Side-chain replacements in a minibinder against a taro RNase H type-1 domain protein

The target is an RNase H type-1 domain-containing protein from Colocasia esculenta.

Target sequence: MDFSLNVDGACKGNPGDCGGGGCIRDKHGTVVMAFSHFYGYGSSMLAEARALCDGLRLVELFGIRLSIINSDSMALVSSIKSGRCPSWRAYHWWRDVQSTFNRNGFSLCHVYRESNQVADSLANLGCKTKENKVFWGASSLPHVCKGPLG

Starting binder: MSRRRRFRERYSPEALRLFREVDEAERKLLRLMEEHPDELDDEYKSILKIIRRIKRILEELPEENAEEKIRLLSNILANAKKAIREIERRRQ

Predicted structure:
């Protein structure tokens, strides 16, 4: 059974200080790995693209097989499905994401932010702390990121 | 389509440095766990898991995209090392 990846980008302003977050869940919905990254100055679209790119790199590095990827950015989801890069500044990250989707059969789905709370919290944590962190297992997540859904 | 290289160690100075750092981090964490066996918690276990996963990935690292993967692994290890230093500070 395959894993799921949820990603989100966050910015203090657009442009502003940006971060990204993501979490990987097993077939039972349990978080097995998560990340919180600081991206520095940029746009919301850049942060969303980088978070997706970082999540994909992490699963590849750890040999995790995905079936589904969720983002609450309709703009990012639409751009990947259409093959049209939304911003030249995001191009390097977007291109790598596009290439990964072309090589793999996993699905990219839009979800509402209310269904993406762990990833959202991790992205905001990255903005706040200005640090890059990887978490292994749900128990290692900061309390502010655990939320009701885990 | 990379193949695992069985006959040679990796030649990159960056990879060799990361191997040494991973080994050092693992040894330090295990020492802290041994010194405080009644105080073990999920944080220790979580950090140990990621360190050992990094070591395994480095041992099997393909030649393709090795530099980028080394940089990503180094970033992950730096976070783990920071967590270990904080644990050490609390325990001393």

All structures and binding effects here are computed, and would need experiments to confirm them.

1. L32F, R53G, E68I and K69F go into the starting binder, our baseline, which has no reliably modelled placement and so no contacts to assign. This variant is predicted to bind less tightly. Its placement is also uncertain, leaving no structural explanation.

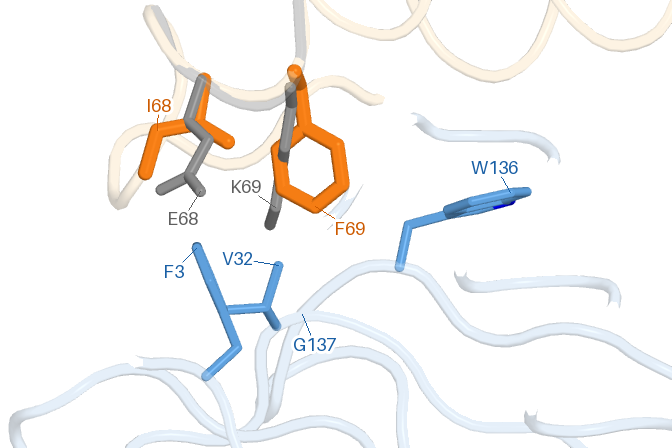
K69F and E68I near target Phe3, Val32, Trp136 and Gly137, with the old binder overlaid on the new pose (old side chains gray, new orange, target blue). Here and below, any dashes link polar atoms that lie close in one sampled model; the text counts only contacts that most of the models share.

2. K49V and I57V replace residues in the binder's third helix, again with no known contacts. Relative to the baseline, predicted binding deteriorates. The model still cannot settle on a pose, so neither replacement can be singled out.

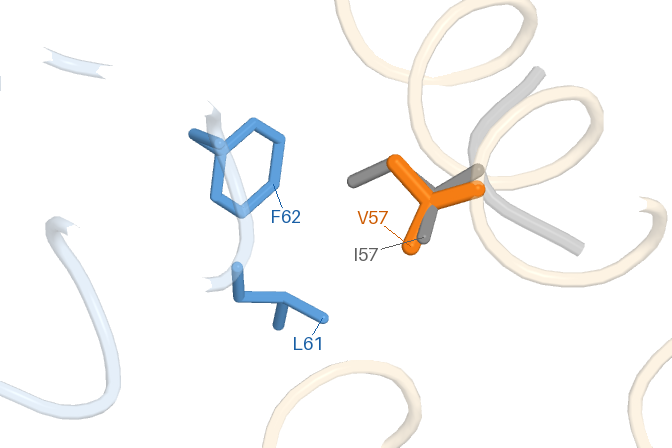
I57V with target Leu61 and Phe62.

3. L72M changes a fourth-helix leucine with no established partner. When it is introduced, modelled binding improves. Met72 rests against Arg57 and Leu61 on a target helix, plausibly because its longer, flexible side chain reaches both the leucine and the arginine's hydrocarbon stem. This becomes the baseline.

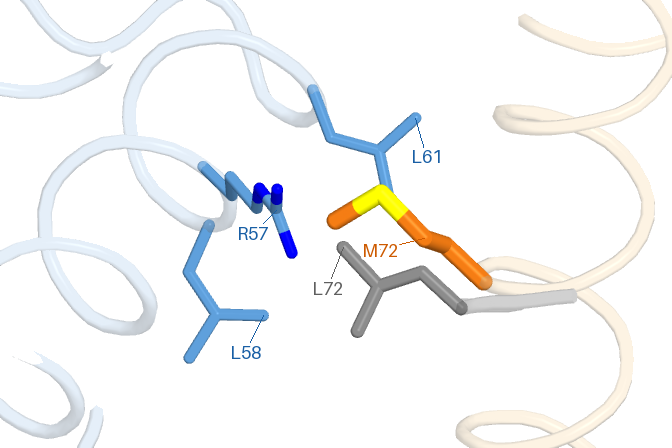
L72M with target Arg57, Leu58 and Leu61.

4. I47L, R53M, E68Q and K69R come together. Binder Ile47 grazes target Trp136, Arg53 lies against target Phe62, Glu68 forms a salt bridge with target Arg57, and Lys69 touches target Leu61. The combination is expected to make an inferior binder. The pose becomes uncertain again. Losing the salt bridge could contribute, but nothing isolates that effect.

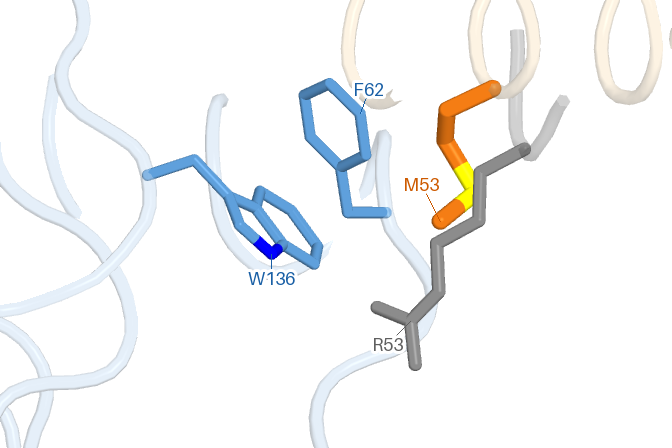
R53M with target Phe62 and Trp136.

5. A80V enlarges a fourth-helix alanine that touches Trp136, in a target loop. This change greatly increases predicted affinity. Val80 keeps the contact, and binder Ala83 joins it while binder Ile76 leaves the tryptophan. A branched hydrophobic side chain probably covers the indole ring better than a lone methyl group. Val80 is carried forward.

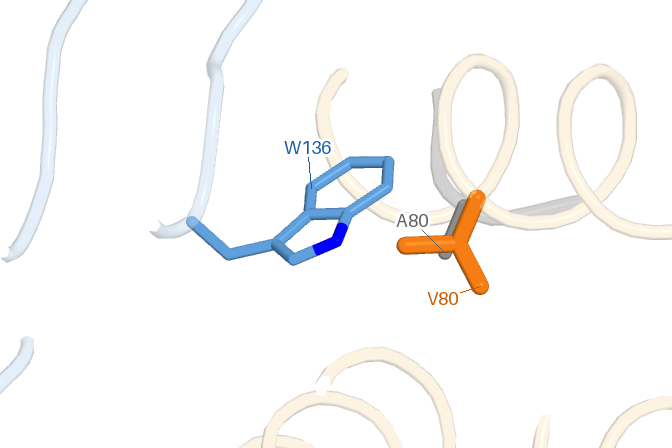
A80V with target Trp136.

6. Next are S46D, I47L, N79Q and R91V. Binder Ser46 brushes target Trp136 and Ser139, Ile47 contacts Trp136, Asn79 contacts target Lys133, and Arg91 has no lasting partner. The variant is predicted to bind more tightly than the baseline.

Asp46 hydrogen-bonds to Ser139, Leu47 stays against Trp136, and Val91 makes no steady contact. Gln79 retains Lys133, adds Trp136 and hydrogen-bonds to the backbone of target Val134, a reach its extra methylene may allow. The new hydrogen bonds are plausible contributors, though credit is shared. All four replacements stay.

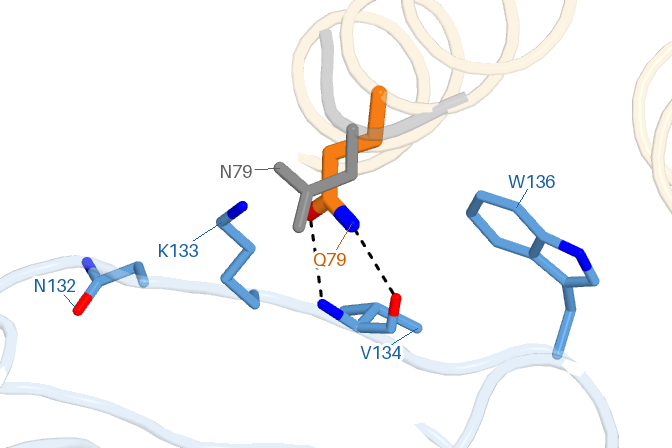
N79Q with target Asn132, Lys133, Val134 and Trp136.

7. L47I, M72Q, L73R and V80A alter binder Leu47 and Val80, both against target Trp136, Met72, against target Arg57 and Leu61, and Leu73, also against Leu61. Computed binding deteriorates sharply, and no dependable pose remains. Reversing A80V while putting polar groups beside Leu61 probably undermines both hydrophobic patches at once.

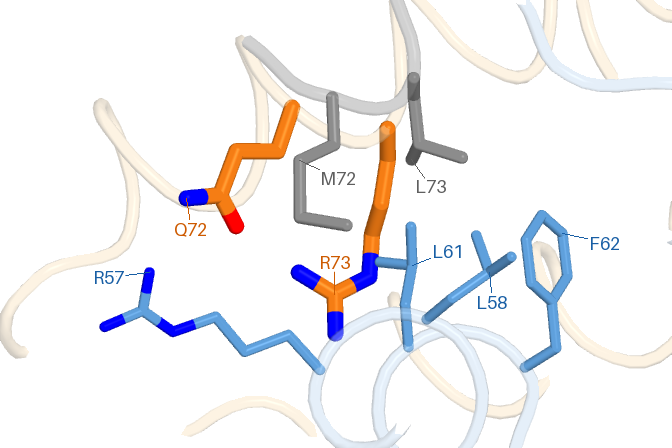
M72Q and L73R with target Arg57, Leu58, Leu61 and Phe62.

8. L47P, I57V, K69L and Q79M are combined. Binder Leu47 touches target Trp136, Ile57 touches target Leu61 and Phe62, and Lys69 touches Leu61. Gln79 meets target Lys133, Trp136 and the Val134 backbone. With these introduced, predicted binding is greatly weakened and the placement becomes unreliable. Proline may distort the third helix, and methionine cannot reproduce glutamine's hydrogen bond, but their shares are unknown.

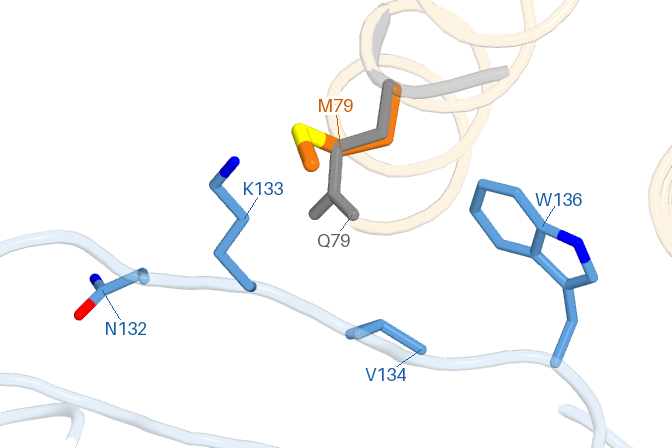
Q79M, overlaid on the earlier design's pose, with target Asn132, Lys133, Val134 and Trp136.

9. D46P and R53G replace binder Asp46, hydrogen-bonded to target Ser139, and Arg53, which lies against target Phe62 and hydrogen-bonds to its backbone. The pair is expected to make a far inferior binder. Pro46 touches target Trp136, but Gly53 has no steady contact. Binder Leu47 and Gln79 lose Trp136, and Ile76 loses target Val134. Proline and glycine both tend to destabilize helices, which could explain the wider disruption.

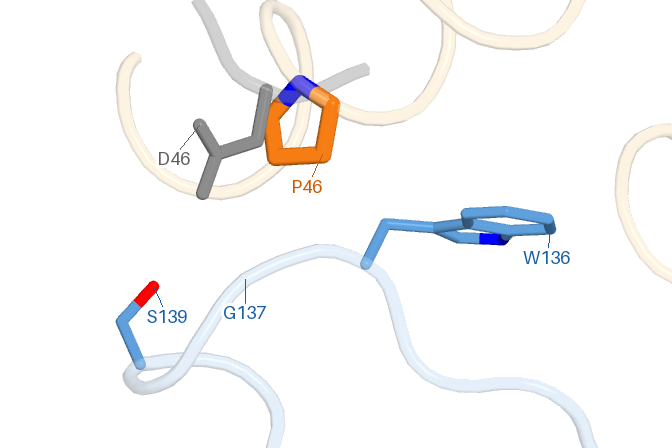
D46P with target Trp136, Gly137 and Ser139.

10. F7I and R53M change binder Phe7, which has no steady target contact, and Arg53, with its hold on target Phe62. Predicted affinity is essentially unaltered, so the baseline stands. Ile7 finds no partner, while Met53 keeps the Phe62 contact without the hydrogen bond. That suggests arginine's long stem matters more here than its charged tip.

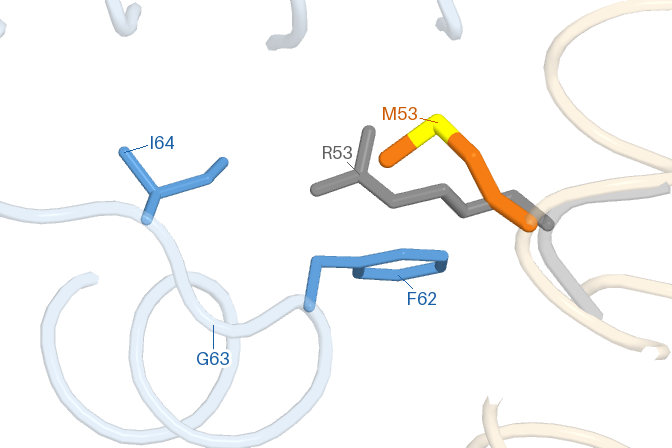
R53M with target Phe62, Gly63 and Ile64.

11. R8E reverses the charge of a first-helix arginine with no regular target partner. The variant is predicted to bind about as tightly as the baseline. Glu8 is likewise unengaged, presumably too distant for its charge to matter. It is not kept.

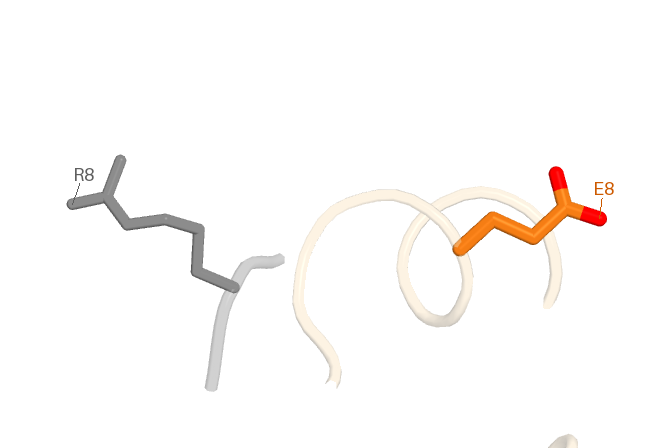
R8E, with the old binder overlaid on the new pose and no target residue close enough to draw.

12. I57L swaps binder Ile57, which spans target Leu61 and Phe62, for its isomer. Modelled binding deteriorates. Leu57 keeps Phe62 but loses Leu61. Since size and hydrophobicity hardly change, the likely issue is shape: isoleucine branches next to the backbone, and leucine one carbon farther out.

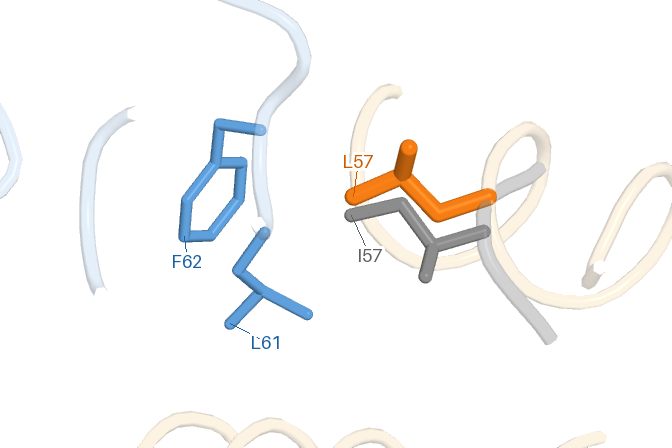
I57L with target Leu61 and Phe62.

13. D46E, L47F, R53V and V80I affect binder Asp46, bonded to target Ser139, Leu47 and Val80, both against target Trp136, and Arg53, at target Phe62. Together they weaken predicted binding.

Val53 still touches Phe62, but Glu46, Phe47 and Ile80 have no steady contacts. Binder Gln79 loses Trp136 and Ile50 loses Phe62. Meanwhile, binder Glu68, Lys69 and Met72 gain contacts with target Arg57, Glu60 and Leu58, respectively. The bulkier residues may crowd the tryptophan end and tip the binder toward the target helix.

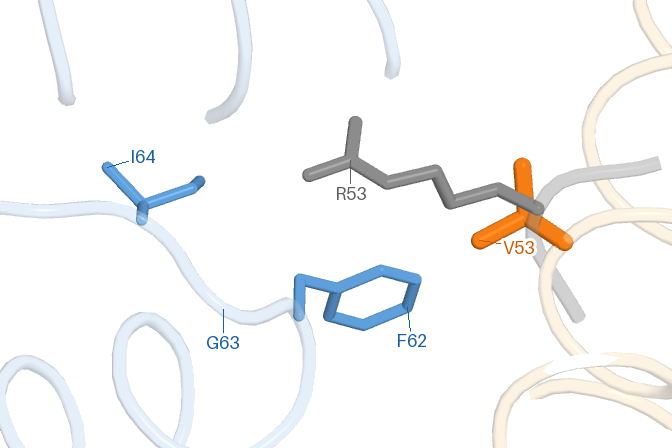
R53V with target Phe62, Gly63 and Ile64.

14. K49N and E68R replace binder Lys49, which has no steady partner, and Glu68, salt-bridged to target Arg57. The result is expected to be a superior binder.

Arg68 lies along Arg57 despite their like charges and forms a salt bridge with target Glu60. Binder Lys69 also pairs with Glu60, and Met72 adds target Leu58. Engaging Glu60 may outweigh the lost bridge. Asn49 stays unengaged, making E68R the likelier cause, though it is not tested alone. Both enter the baseline.

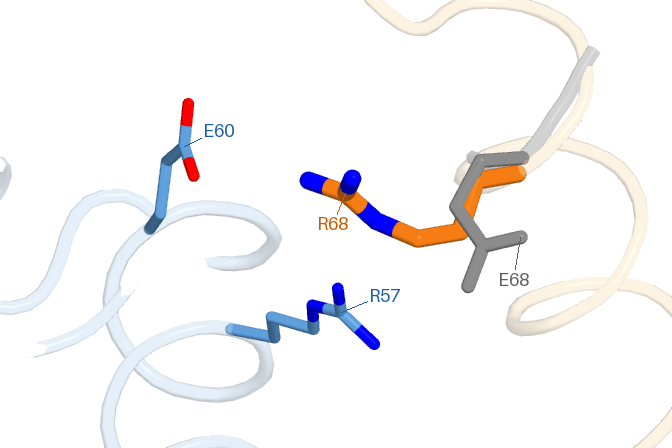
E68R with target Arg57 and Glu60.

15. L16R and I50G change binder Leu16, which has no steady contact, and Ile50, which spans target Phe62 and Trp136. They decrease predicted affinity. Arg16 finds no partner, and Gly50 only skims Trp136. Binder Ile54 now touches both aromatics and Asp46 reaches Trp136, but Leu47 and Gln79 lose Trp136, and Met72 loses target Leu58. The rearrangement seems a poor substitute for isoleucine's bulk.

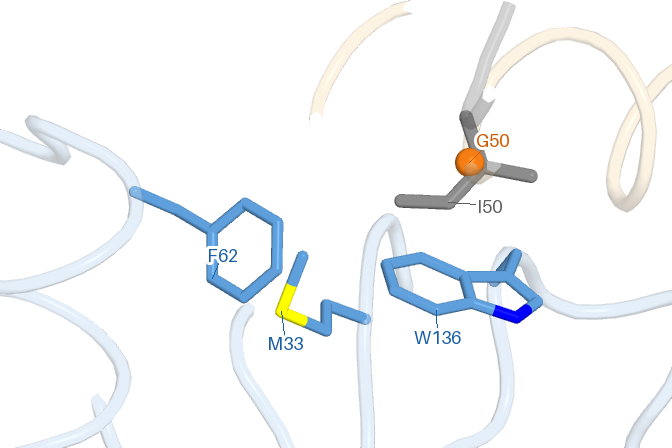
I50G with target Met33, Phe62 and Trp136.

16. A15G removes a methyl group from a second-helix position with no steady target contact. The variant is predicted to bind about as tightly as the baseline, which is retained. Gly15 also has no partner, consistent with a site away from the interface.

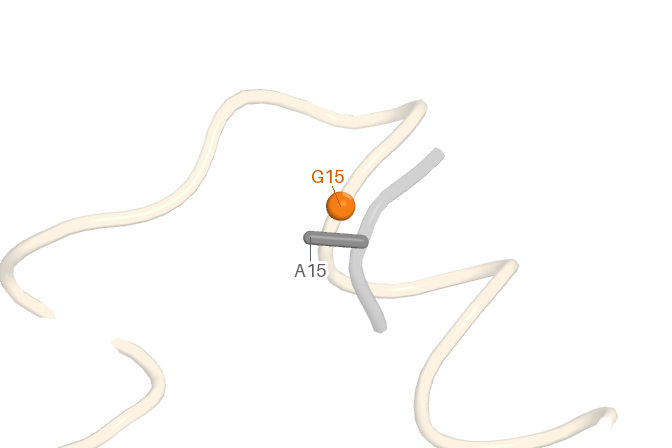
A15G, with no target residue close enough to draw.

17. I57V and K82R replace binder Ile57, against target Leu61 and Phe62, and Lys82, near the like charge of target Lys133. Computed binding is about unchanged, and neither is kept. Val57 holds both contacts, while Arg82 has no steady partner. Binder Ile54 and Leu73 gain Phe62, although Arg53 loses its hydrogen bond there. Valine shares isoleucine's branching, which may explain why it is tolerated here.

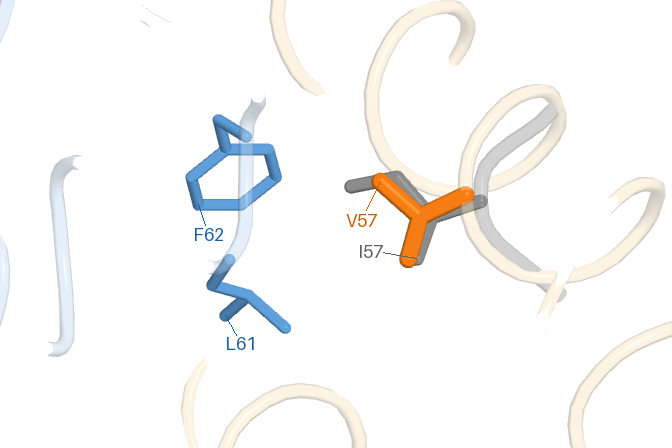
I57V with target Leu61 and Phe62.

18. D46N, N65S, R68L and K69H come together. Binder Asp46 bonds to target Ser139, and loop residue Asn65 grazes target Glu60. Arg68 and Lys69 both pair with Glu60 while touching target Arg57 and Leu61, respectively. With these replacements, predicted binding is greatly weakened.

Asn46 bonds to the target Trp136 backbone instead, Ser65 disengages, Leu68 only brushes Arg57, and His69 keeps just Leu61. Binder Leu47 loses Trp136, Ile50 loses target Phe62, and Arg53 loses its hydrogen bond. Removing the Glu60 salt bridges probably contributes, alongside this wider loosening.

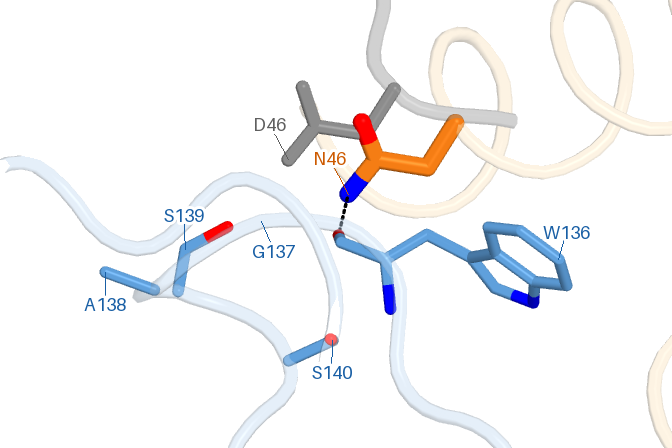
D46N with target Trp136, Gly137, Ala138, Ser139 and Ser140.

The best design overall is variant 14, carrying S46D, I47L, K49N, E68R, L72M, N79Q, A80V and R91V. It has a confidently modelled interface and is predicted to bind far better than the start.

Final binder: MSRRRRFRERYSPEALRLFREVDEAERKLLRLMEEHPDELDDEYKDLLNIIRRIKRILEELPEENAERKIRMLSNILAQVKKAIREIERRVQ

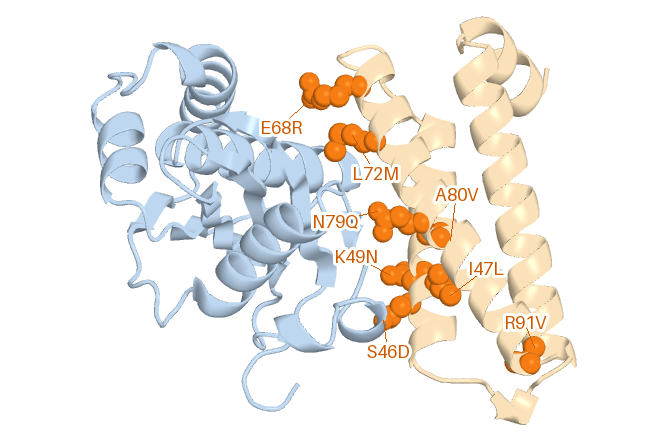
The whole final complex, with the target pale blue, the binder pale orange and side chains that differ from the start as orange spheres.

The predictions favor hydrophobic coverage of target Leu61, Phe62 and Trp136 by the binder's third and fourth helices. Around Trp136, that means moderately sized side chains: binder Leu47, Val80 and Ile50, which also reaches Phe62. Along the target helix, it means binder Met72, Leu73, Ile76, isoleucine or valine at 57, and a long side chain such as arginine or methionine at 53. Met72 and Val80 have the clearest support, each having been tested alone.

At the edges, the models favor binder Asp46 bonding to target Ser139, Gln79 bonding to the target Val134 backbone, and positive side chains at binder 68 and 69 facing target Glu60, though this evidence comes from combined replacements. They argue against leucine at binder 57 and, less directly, against proline or glycine at third-helix contacts, polar residues at 72 and 73, and extra bulk around Trp136.